# Reading a Tryptophan Loop: Antibody Design Against a MarR-Family Regulator

## The loop and its surroundings

An exposed tryptophan is the landmark of this site. It sits on a loop of a MarR family transcriptional regulator from *Pseudomonas*, a protein class best known for binding DNA and controlling genes. The sequence used here may be only one domain of the protein.

Target sequence: MAKSSGTQPKLSKVQANVMLWLSQGWDAHVPHGSVVEINGKHICNTATLHALEKAGLVAKEQSGLWTSTPEGKKLSPSYQEMDRE

The binder is an antibody Fv, a paired heavy and light variable domain, numbered sequentially along each chain.

Starting design: VH: DVQLQESGPSLVKPSQTLSLTCSVTGDSSTSRAWSWIRKFPGNRLEYMGYVMLEGMVYYNPSLKSRISITRDTSKNQYYLDLNSVTTEDTATYYCANGNLQYWGQGTLVTVSA VL: DIVLTQSPATLSVTPGNSVSLSCRASQSGSKSLHWYQQKSHESPRLLIKYVSILESGIPSRFSGSGSGTDFTLSINSVETEDFGMYFCQQTHEPLTTFGGGTKLEIK

Here is the predicted structure of the unmutated complex.
């Protein structure tokens, strides 16, 4: 996919929440079936990870863990969805 | 490649606020969340909380009334304030990145009269 | 809170022998169980994440296994640099907790 420096993909609320966690350096793993967990929470299903992978925002490591790509870490607007202090 | 260093007082009186600074140097591009953990005498580890990139926080519920974790992104520094300390808060305090891959060296804080 | 119970509290071993360290969780977790080493006067060092995934740079003599509530860290052919404290950690819930530790010491 061609990338433009002035364009960011629109993410669903679920996708944005996943990227909030992964861009902070957390891992996602699939303990069983299609369940995806981050930091003890069932955060999404595997279809969400695959959609984000197709968008170039996450990658599956050889270990089976999912992490953010450098491009995924650039999604600053997505960080506004969580509680703040 | 990334280094974390805790700093602050080693002795704090009961009822005062314990304040520590975590200074992060080196390549921190893979971590944008920072945690505080403490180890009590007797080797018990307790997770205290984290702060994320834009100030989002999580606190251990047992500490929630007394704890504040903040950041100054221009200095790449992260701060722990623990109010109303007692001798039971005597511990070695560590900062770490969000998933606890990288830890600071730790600083012993003694709370005594 | 998820309570992690580690056993034994102290394990004495002669270098070259193999050991297993136990961590039992008070409730079943989805493989969000990790292991740390802490040597004297050092900070904790992540060894194994998600039960069995060896962290980069950790010697292959370390391995992890387990499921449900029972988890094991194994060290094949213990070396002198392996002595110290070992902690398990769960991240199944947002409040991460640690086991009480196992001290591995020279016999």
């Amino acid at each position: 996919m061609a990338k433009s420096s002035g364009t960011q993909p629109k993410l669903s609320k679920v996708q944005a929440n996943v990227m909030l966690w992964l861009s902070q350096g957390w891992d996602a793993h699939v303990p069983h079936g299609s369940v995806v967990e981050i930091n003890g929470k069932h955060i999404c299903n595997t279809a969400t990870l695959h959609a984000l992978e197709k968008a170039g925002l996450v990658a599956k490591e050889q270990s089976g863990l999912w992490t953010s790509t450098p491009e995924g870490k650039k999604l600053s607007p997505s960080y506004q969805e969580m509680d703040r202090e | 490649d990334v280094q974390l260093q805790e700093s602050g007082p080693s002795l704090v009186k009961p009822s005062q606020t314990l304040s520590l600074t975590c200074s992060v140097t080196g390549d921190s591009s893979t971590s944008r969340a920072w945690s505080w953990i403490r180890k009590f005498p007797g080797n018990r580890l307790e997770y205290m909380g984290y702060v994320m990139l834009e100030g989002m926080v999580y606190y251990n519920p047992s500490l929630k009334s007394r704890i504040s974790i903040t950041r100054d992104t221009s200095k790449n520094q992260y701060y722990l304030d623990l109010n109303s300390v007692t001798t039971e808060d005597t511990a070695t305090y560590y900062c770490a990145n969000g998933n606890l891959q990288y830890w600071g060296q730790g600083t012993l804080v003694t709370v005594s009269a | 809170d998820i309570v992690l119970t580690q056993s034994p509290a102290t394990l004495s071993v002669t270098p070259g022998n193999s050991v297993s360290l136990s961590c039992r969780a008070s409730q079943s977790g989805s493989k969000s169980l990790h292991w740390y080493q802490q040597k004297s006067h050092e900070s904790p060092r992540l060894l194994i994440k998600y039960v069995s995934i060896l962290e980069s740079g950790i010697p292959s003599r370390f391995s992890g296994s387990g499921s449900g509530t029972d988890f094991t860290l194994s060290i094949n052919s213990v070396e002198t640099e392996d002595f110290g404290m070992y902690f398990c950690q769960q991240t199944h819930e947002p409040l991460t907790t640690f086991g009480g530790g196992t001290k591995l010491e020279i016999k």

The tryptophan is W26. Around it lie the target's Q24, G25, D27 and H29, with E37, N39 and G40 close by and L65 on a neighboring strand. In the starting design the heavy chain covers Q24 and W26, while the light chain covers H29, E37 and L65.

Every structure and every outcome below is computed, not measured: the binding effects are plausible, but they remain predictions.

## Light CDR2 over H29 and L65

Q: What happens if the light chain's aromatic contact becomes a charged one?

A: The substitution is light Y50R, in CDR-L2. Y50 packs on the target's D27, H29 and L65. The calculation strongly disfavors the arginine, and the working design keeps Y50. The model settles on no reliable pose, so new contacts can't be read. A likely reason is that a charged, flexible chain replaces an aromatic ring that suits H29 and L65.

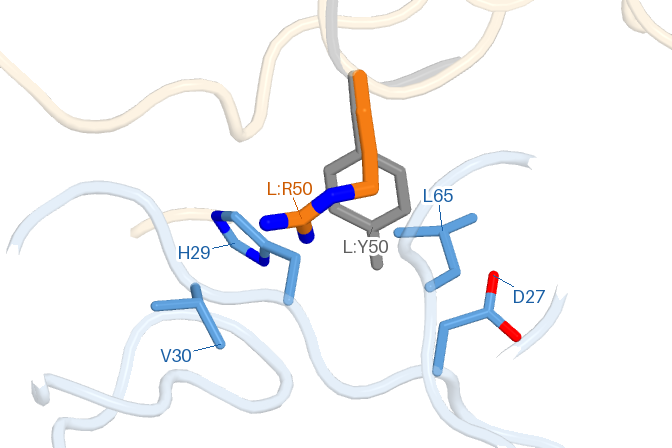
Light Y50R near the target's D27, H29 and L65, with the old side chain in gray, the new one in orange and the target in blue. Only one of the repeated predictions is pictured each time, with dashes for its possible hydrogen bonds; a bond that most other predictions lack is treated as absent in the text.

## Heavy CDR3 beside W26, and beyond

Q: Can an acid fill the space next to the tryptophan?

A: The substitution is heavy G98D, in CDR-H3. G98 has no side chain and only grazes the target's W26. Aspartate is computed to be highly unfavorable here, so G98 stays. The predicted placement is too uncertain to show what D98 would touch. The probable problem is a charge set beside a large, mostly nonpolar ring.

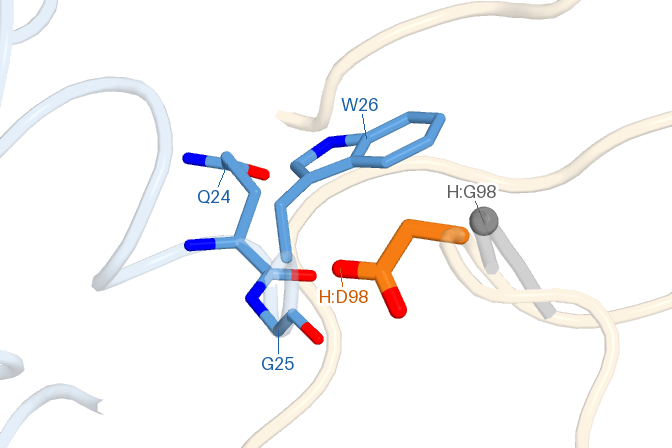
Heavy G98D near the target's Q24, G25 and W26.

Q: Does the opposite charge fare differently?

A: This design carries heavy G98K, again replacing the glycine that lightly touches W26. The result is another large predicted loss, and the working design is unchanged. Once more there is no trustworthy pose to inspect. Since acid and base are both disfavored, the difficulty seems to be charge itself at this spot, not its sign.

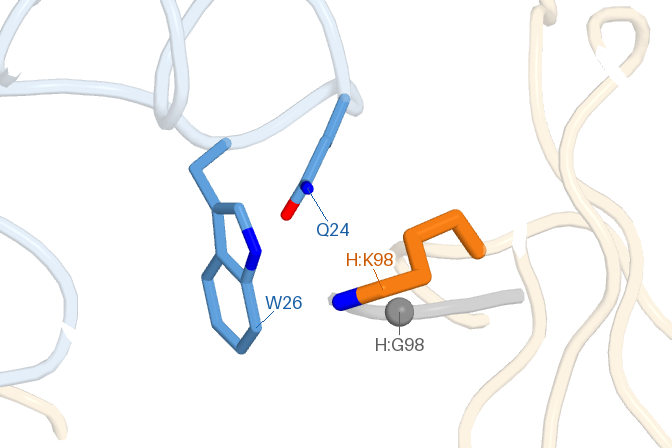
Heavy G98K near the target's Q24 and W26.

Q: What if three nonpolar contacts are made more polar at once?

A: The substitutions are heavy M52S and M56Q, in CDR-H2, and light I53H, in CDR-L2. M52 packs on the target's Q24, M56 on L20 and R84, and light I53 on S63 and L65. Together the changes are strongly disfavored by the calculation, and none is kept. The modelled pose is unreliable, so contacts offer no help. Lost nonpolar surface may contribute, but the blame can't be divided among the three.

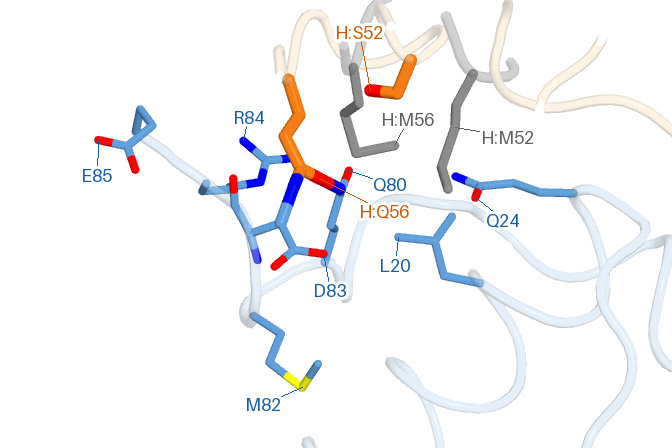
Heavy M52S and M56Q near the target's L20, Q24 and R84.

Q: Can larger aromatics on the heavy chain pair with an acid on the light chain?

A: This design combines heavy T30Y in CDR-H1, heavy G98F in CDR-H3 and light S32D in CDR-L1. The original residues touch the target only lightly: T30 at G25 and K73, G98 at W26, and S32 at H29 and E37. The set is computed to be far less favorable than the working design, which stands. No dependable pose emerges. The new acid near the target's E37 is one suspect, but the combination hides each separate effect.

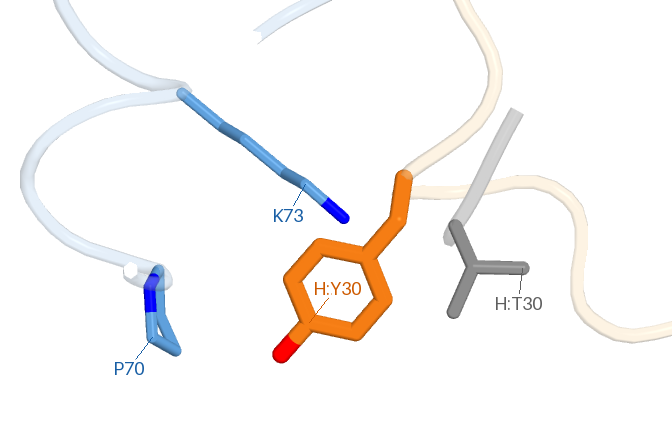
Heavy T30Y near the target's P70 and K73.

## Light CDR1 between H29 and E37, with Q24 across the way

Q: What does a slightly longer, neutral polar side chain do at light position 32?

A: The substitution is light S32N, in CDR-L1. S32 sits close to the target's H29 and E37 without a firm contact to either. Asparagine brings a large predicted gain, and N32 joins the working design. It now hydrogen-bonds to both H29 and E37, while heavy M56 also packs on the target's Q80. The extra reach of a polar, uncharged side chain probably explains the change.

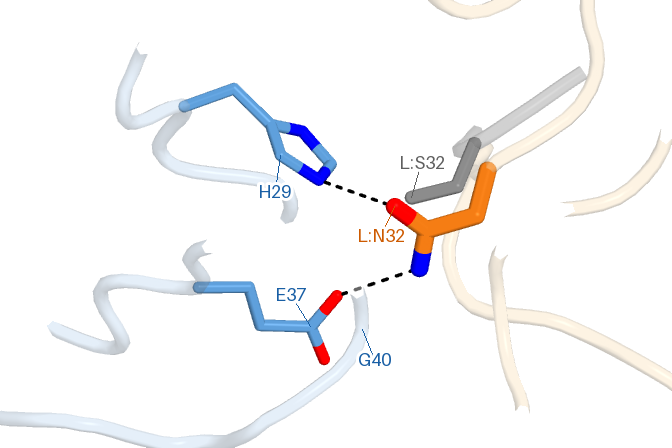
Light S32N near the target's H29, E37 and G40.

Q: Does a negative charge help at the heavy-chain edge?

A: Here the substitution is heavy S31E, in CDR-H1. S31 brushes the target's Q24 and G25. The calculation sees practically no difference, and S31 remains. E31 makes the same light touches; nearby, T30 gains packing on K73, while M52 and M56 lose contacts with M82 and Q80. These small exchanges may simply offset one another.

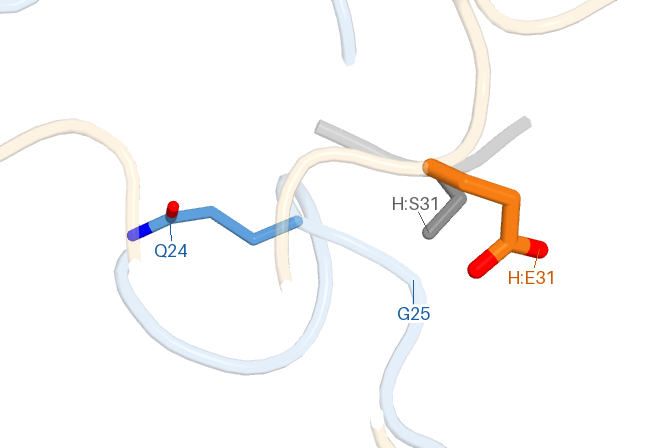
Heavy S31E near the target's Q24 and G25.

Q: Is the amide at light position 32 interchangeable with an acid of similar size?

A: The substitution is light N32D. N32 hydrogen-bonds to the target's H29 and E37. Aspartate is strongly disfavored by the calculation, so N32 is retained. D32 keeps the bond to H29 but places a negative charge close to the negative E37. Repulsion between the two is the natural inference, although some contacts elsewhere, including light Y50's bond to D27, also disappear.

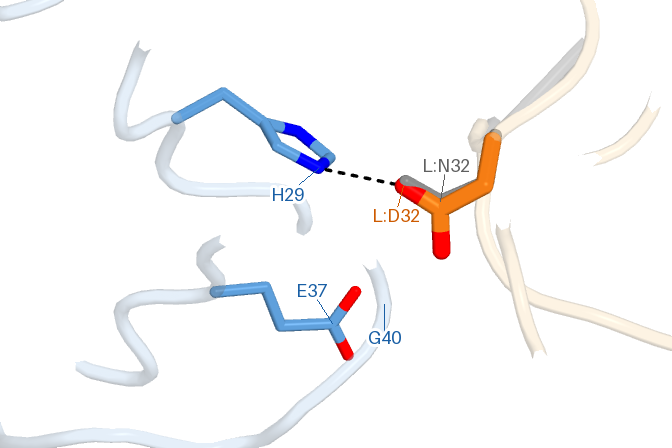
Light N32D near the target's H29, E37 and G40.

Q: Can three loop positions be reshaped together?

A: The substitutions are heavy L53M in CDR-H2, light N32Y in CDR-L1 and light I53V in CDR-L2. Heavy L53 bonds to the target's Q24 through its backbone, N32 bonds to H29 and E37, and light I53 packs on S63 and L65. The set carries a large predicted loss and is dropped. Without a confident placement, the new contacts are unknown. Replacing the small amide with a bulky ring may matter, but no single change can be blamed.

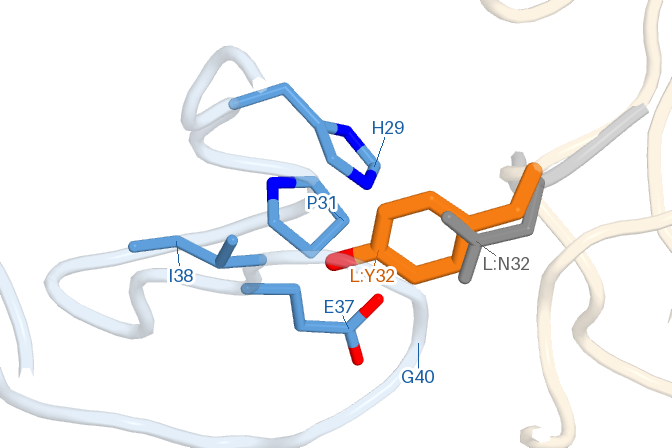
Light N32Y near the target's H29, P31, E37 and G40.

## The heavy chain along Q24 and G25

Q: What does a neutral amide do at heavy position 31?

A: The substitution is heavy S31N, in CDR-H1, where S31 still only skims the target's Q24 and G25. It is computed to be favorable, a plain gain, and N31 enters the working design. Yet its own contacts look as light as before, and M52 and M56 again lose their touches on M82 and Q80. The contacts don't explain the improvement.

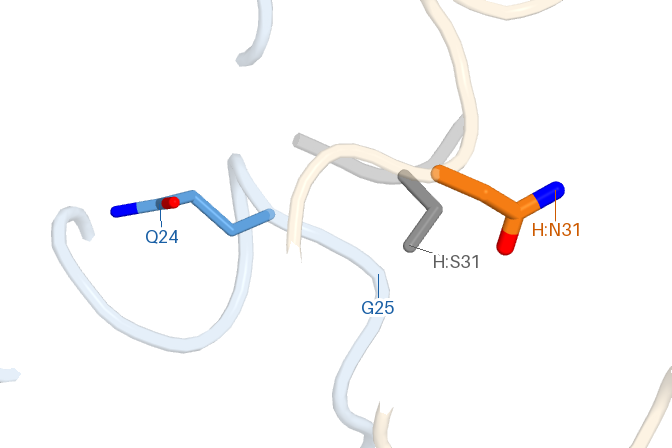
Heavy S31N near the target's Q24 and G25.

Q: Can three loops be adjusted in one step?

A: This design joins heavy L53T in CDR-H2, heavy G98N in CDR-H3 and light P94G in CDR-L3. L53 offers Q24 a backbone bond, G98 lightly touches W26, and P94 has no steady contact. The trio is favored by the calculation, again plainly, and all three are carried forward.

T53 keeps the backbone bond to the target's Q24, then adds a side-chain bond and packing. N98 bonds to the backbone of G25 and packs on W26, while G94 pairs backbone to backbone with N39. Light N32 trades its hydrogen bonds for packing on H29. Added polar contacts are a reasonable explanation, but the gain belongs to the set.

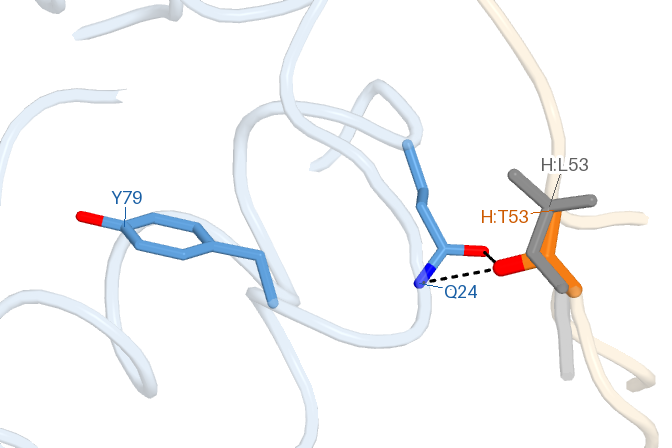
Heavy L53T near the target's Q24 and Y79.

Q: Would tyrosines at three contact positions cover more of the target?

A: The substitutions are heavy T53Y, heavy N98Y and light N32Y. T53 bonds to and packs on Q24, N98 holds G25 and W26, and N32 packs on H29. The combination is computed to be highly unfavorable, and the working design is kept.

Y98 retains its bond to G25's backbone and packs on G25 and W26. Y32 reaches H29, E37 and G40, with a bond to E37. Y53, however, barely meets Q24, and light S30 loses contacts with H29 and P31. Poor accommodation of the bulk at position 53 is one possible cause, not an isolated one.

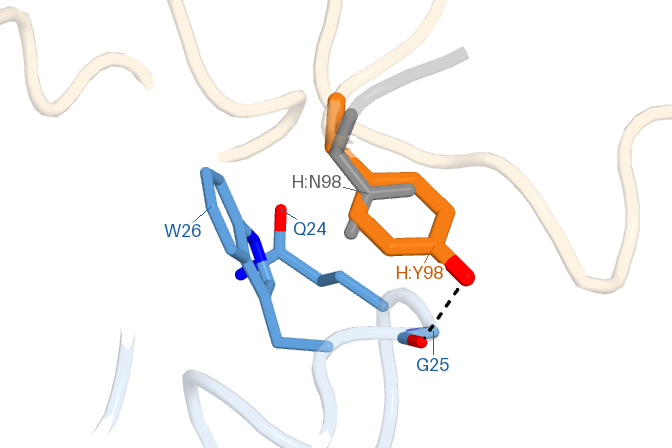
Heavy N98Y near the target's Q24, G25 and W26.

## Back across the interface, from H29 to W26

Q: Can a flexible nonpolar chain stand in for the light-chain tyrosine?

A: The substitution is light Y50M. Y50 now packs on the target's H29 and L65. Methionine is disfavored by the calculation, a plain loss, and Y50 stays. M50 still packs on both residues, but light S30 loses its backbone bond to H29 and N32 its packing there. An aromatic ring may simply suit this patch better than a flexible chain.

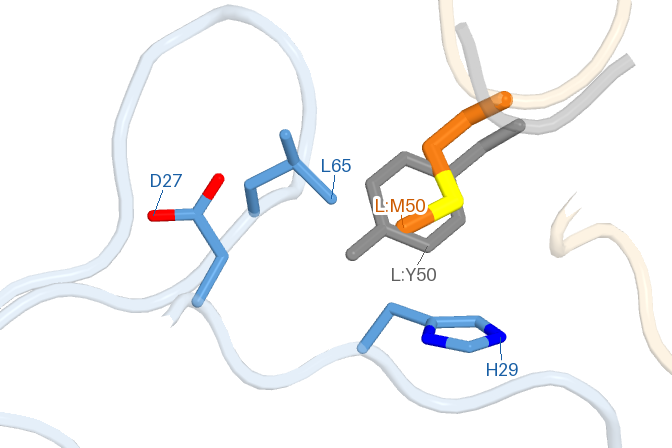
Light Y50M near the target's D27, H29 and L65.

Q: What if three contacts are altered on both chains?

A: This design has heavy R32Q in CDR-H1, light N32Q in CDR-L1 and light G94L in CDR-L3. Heavy R32 bonds to S23 and Q24 and packs on Q24; light N32 packs on H29; G94 pairs with N39. A large predicted loss follows, and none of the three is adopted. Heavy Q32 scarcely meets Q24 and G25, light Q32 bonds to E37, and L94 packs on K41 instead of pairing with N39. Fewer polar contacts may contribute, but the set can't be untangled.

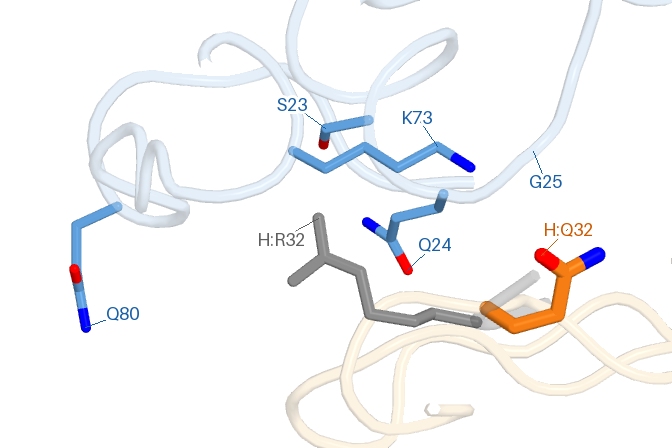
Heavy R32Q near the target's S23, Q24, G25 and K73.

Q: Does light position 94 benefit from a small polar side chain?

A: The substitution is light G94S, where G94 pairs through its backbone with the target's N39. The computed effect is neutral, so glycine remains. S94 keeps that pairing and adds a side-chain bond to N39. Light N32 regains bonds to H29 and E37 but loses its packing on H29, and S30 loses its backbone bond there. Gains and losses plausibly cancel.

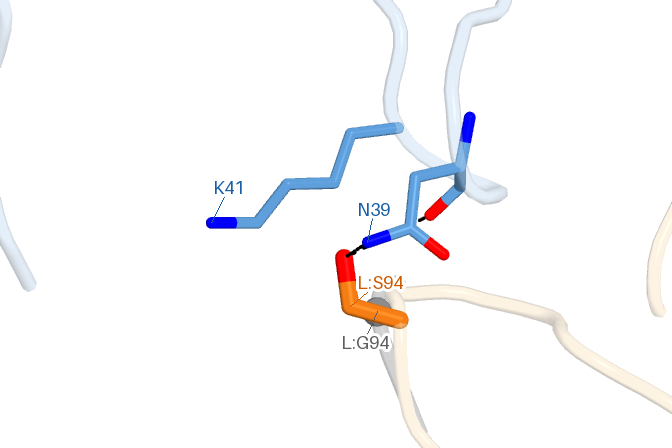
Light G94S near the target's N39 and K41.

Q: How much does the side chain at light position 50 matter?

A: The substitution is light Y50S, which removes the ring that packs on H29 and L65. The calculation disfavors it strongly, and Y50 remains in place. S50 only grazes L65, and light S30 again loses its bond to H29. The small side chain probably leaves too little surface against the target.

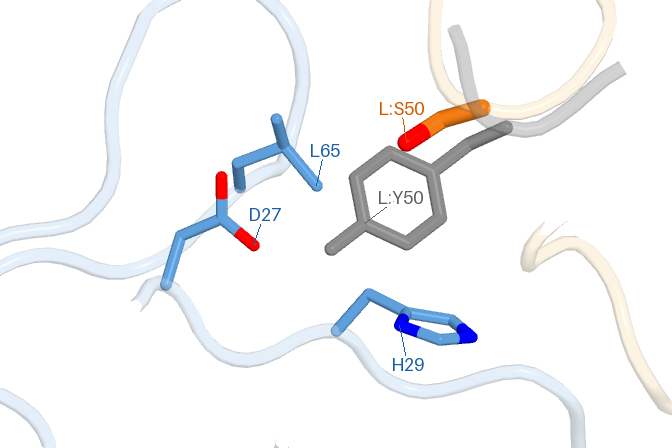
Light Y50S near the target's D27, H29 and L65.

Q: Can the charge at heavy position 32 be reversed?

A: The substitution is heavy R32E. R32 bonds to the backbone of S23, pairs backbone to backbone with Q24 and packs on Q24. The prediction barely moves, and R32 is kept. E32 has only a faint touch on Q24. The contacts don't show why losing so much costs so little.

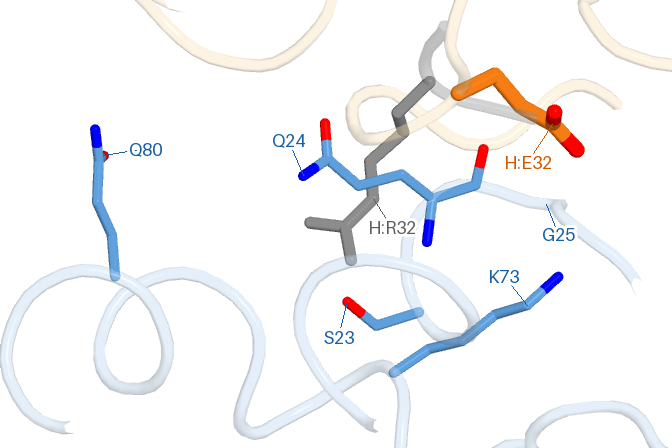
Heavy R32E near the target's S23, Q24, G25 and K73.

Q: Does heavy position 98 need a polar group?

A: The substitution is heavy N98I. N98 bonds to the backbone of G25 and packs on W26. The two versions are computed to be about equally favorable, so N98 stays. I98 gives up the bond but still packs on W26, and heavy A33 gains a backbone pairing with Q24. Neutral contact with the tryptophan may be enough here.

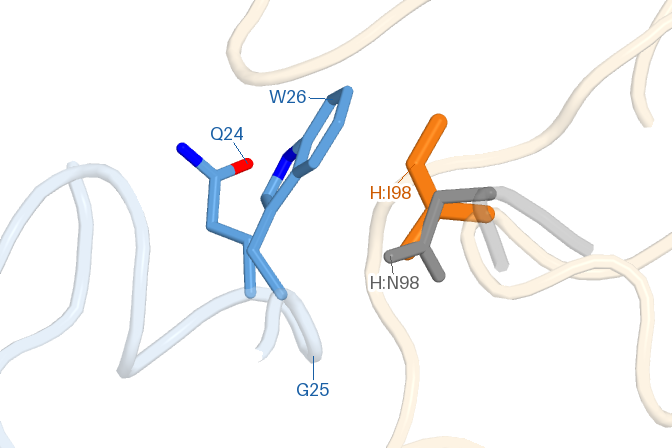
Heavy N98I near the target's Q24, G25 and W26.

## The design that remains

The best design overall carries heavy S31N, L53T and G98N with light S32N and P94G. It is predicted to be far more favorable than the start.

Final design: VH: DVQLQESGPSLVKPSQTLSLTCSVTGDSSTNRAWSWIRKFPGNRLEYMGYVMTEGMVYYNPSLKSRISITRDTSKNQYYLDLNSVTTEDTATYYCANNNLQYWGQGTLVTVSA VL: DIVLTQSPATLSVTPGNSVSLSCRASQSGSKNLHWYQQKSHESPRLLIKYVSILESGIPSRFSGSGSGTDFTLSINSVETEDFGMYFCQQTHEGLTTFGGGTKLEIK

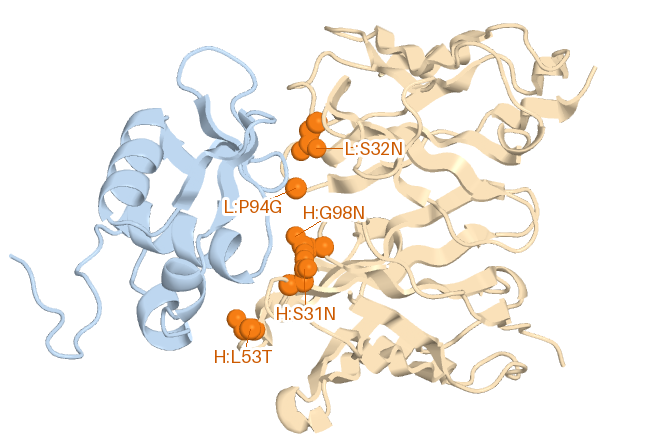
The whole final complex, with the target in pale blue, the binder in pale orange and the changed side chains as orange spheres.

## What this target wants from a binder

The predictions favor a neutral side chain at heavy position 98, beside W26. Asparagine and isoleucine come out level, while either charge is strongly disfavored when it replaces the original glycine. Larger aromatics appear only in unsuccessful combinations, so their own effect is unresolved.

Light position 50 favors tyrosine against H29 and L65. Methionine, serine and arginine are all predicted to be worse, even though methionine keeps both contacts.

At light position 32, between H29 and E37, the predictions favor asparagine over serine and advise against an acid near E37. Glutamine and tyrosine remain unclear because they were tried only alongside other changes.

Along Q24, threonine at heavy position 53 makes good modelled contacts, but its benefit comes as part of a set. Asparagine is favored at heavy position 31 for reasons the contacts don't reveal. Heavy position 32 tolerates arginine or glutamate. Light position 94 accepts glycine or serine, both of which pair with N39.

Nonpolar residues at heavy positions 52 and 56 and light position 53 look sensible to keep, though they were tested only in groups. Overall, the predictions favor an aromatic ring over H29 and L65, neutral contact with W26, and uncharged polar groups near E37. They caution against charge beside the tryptophan and added negative charge near E37.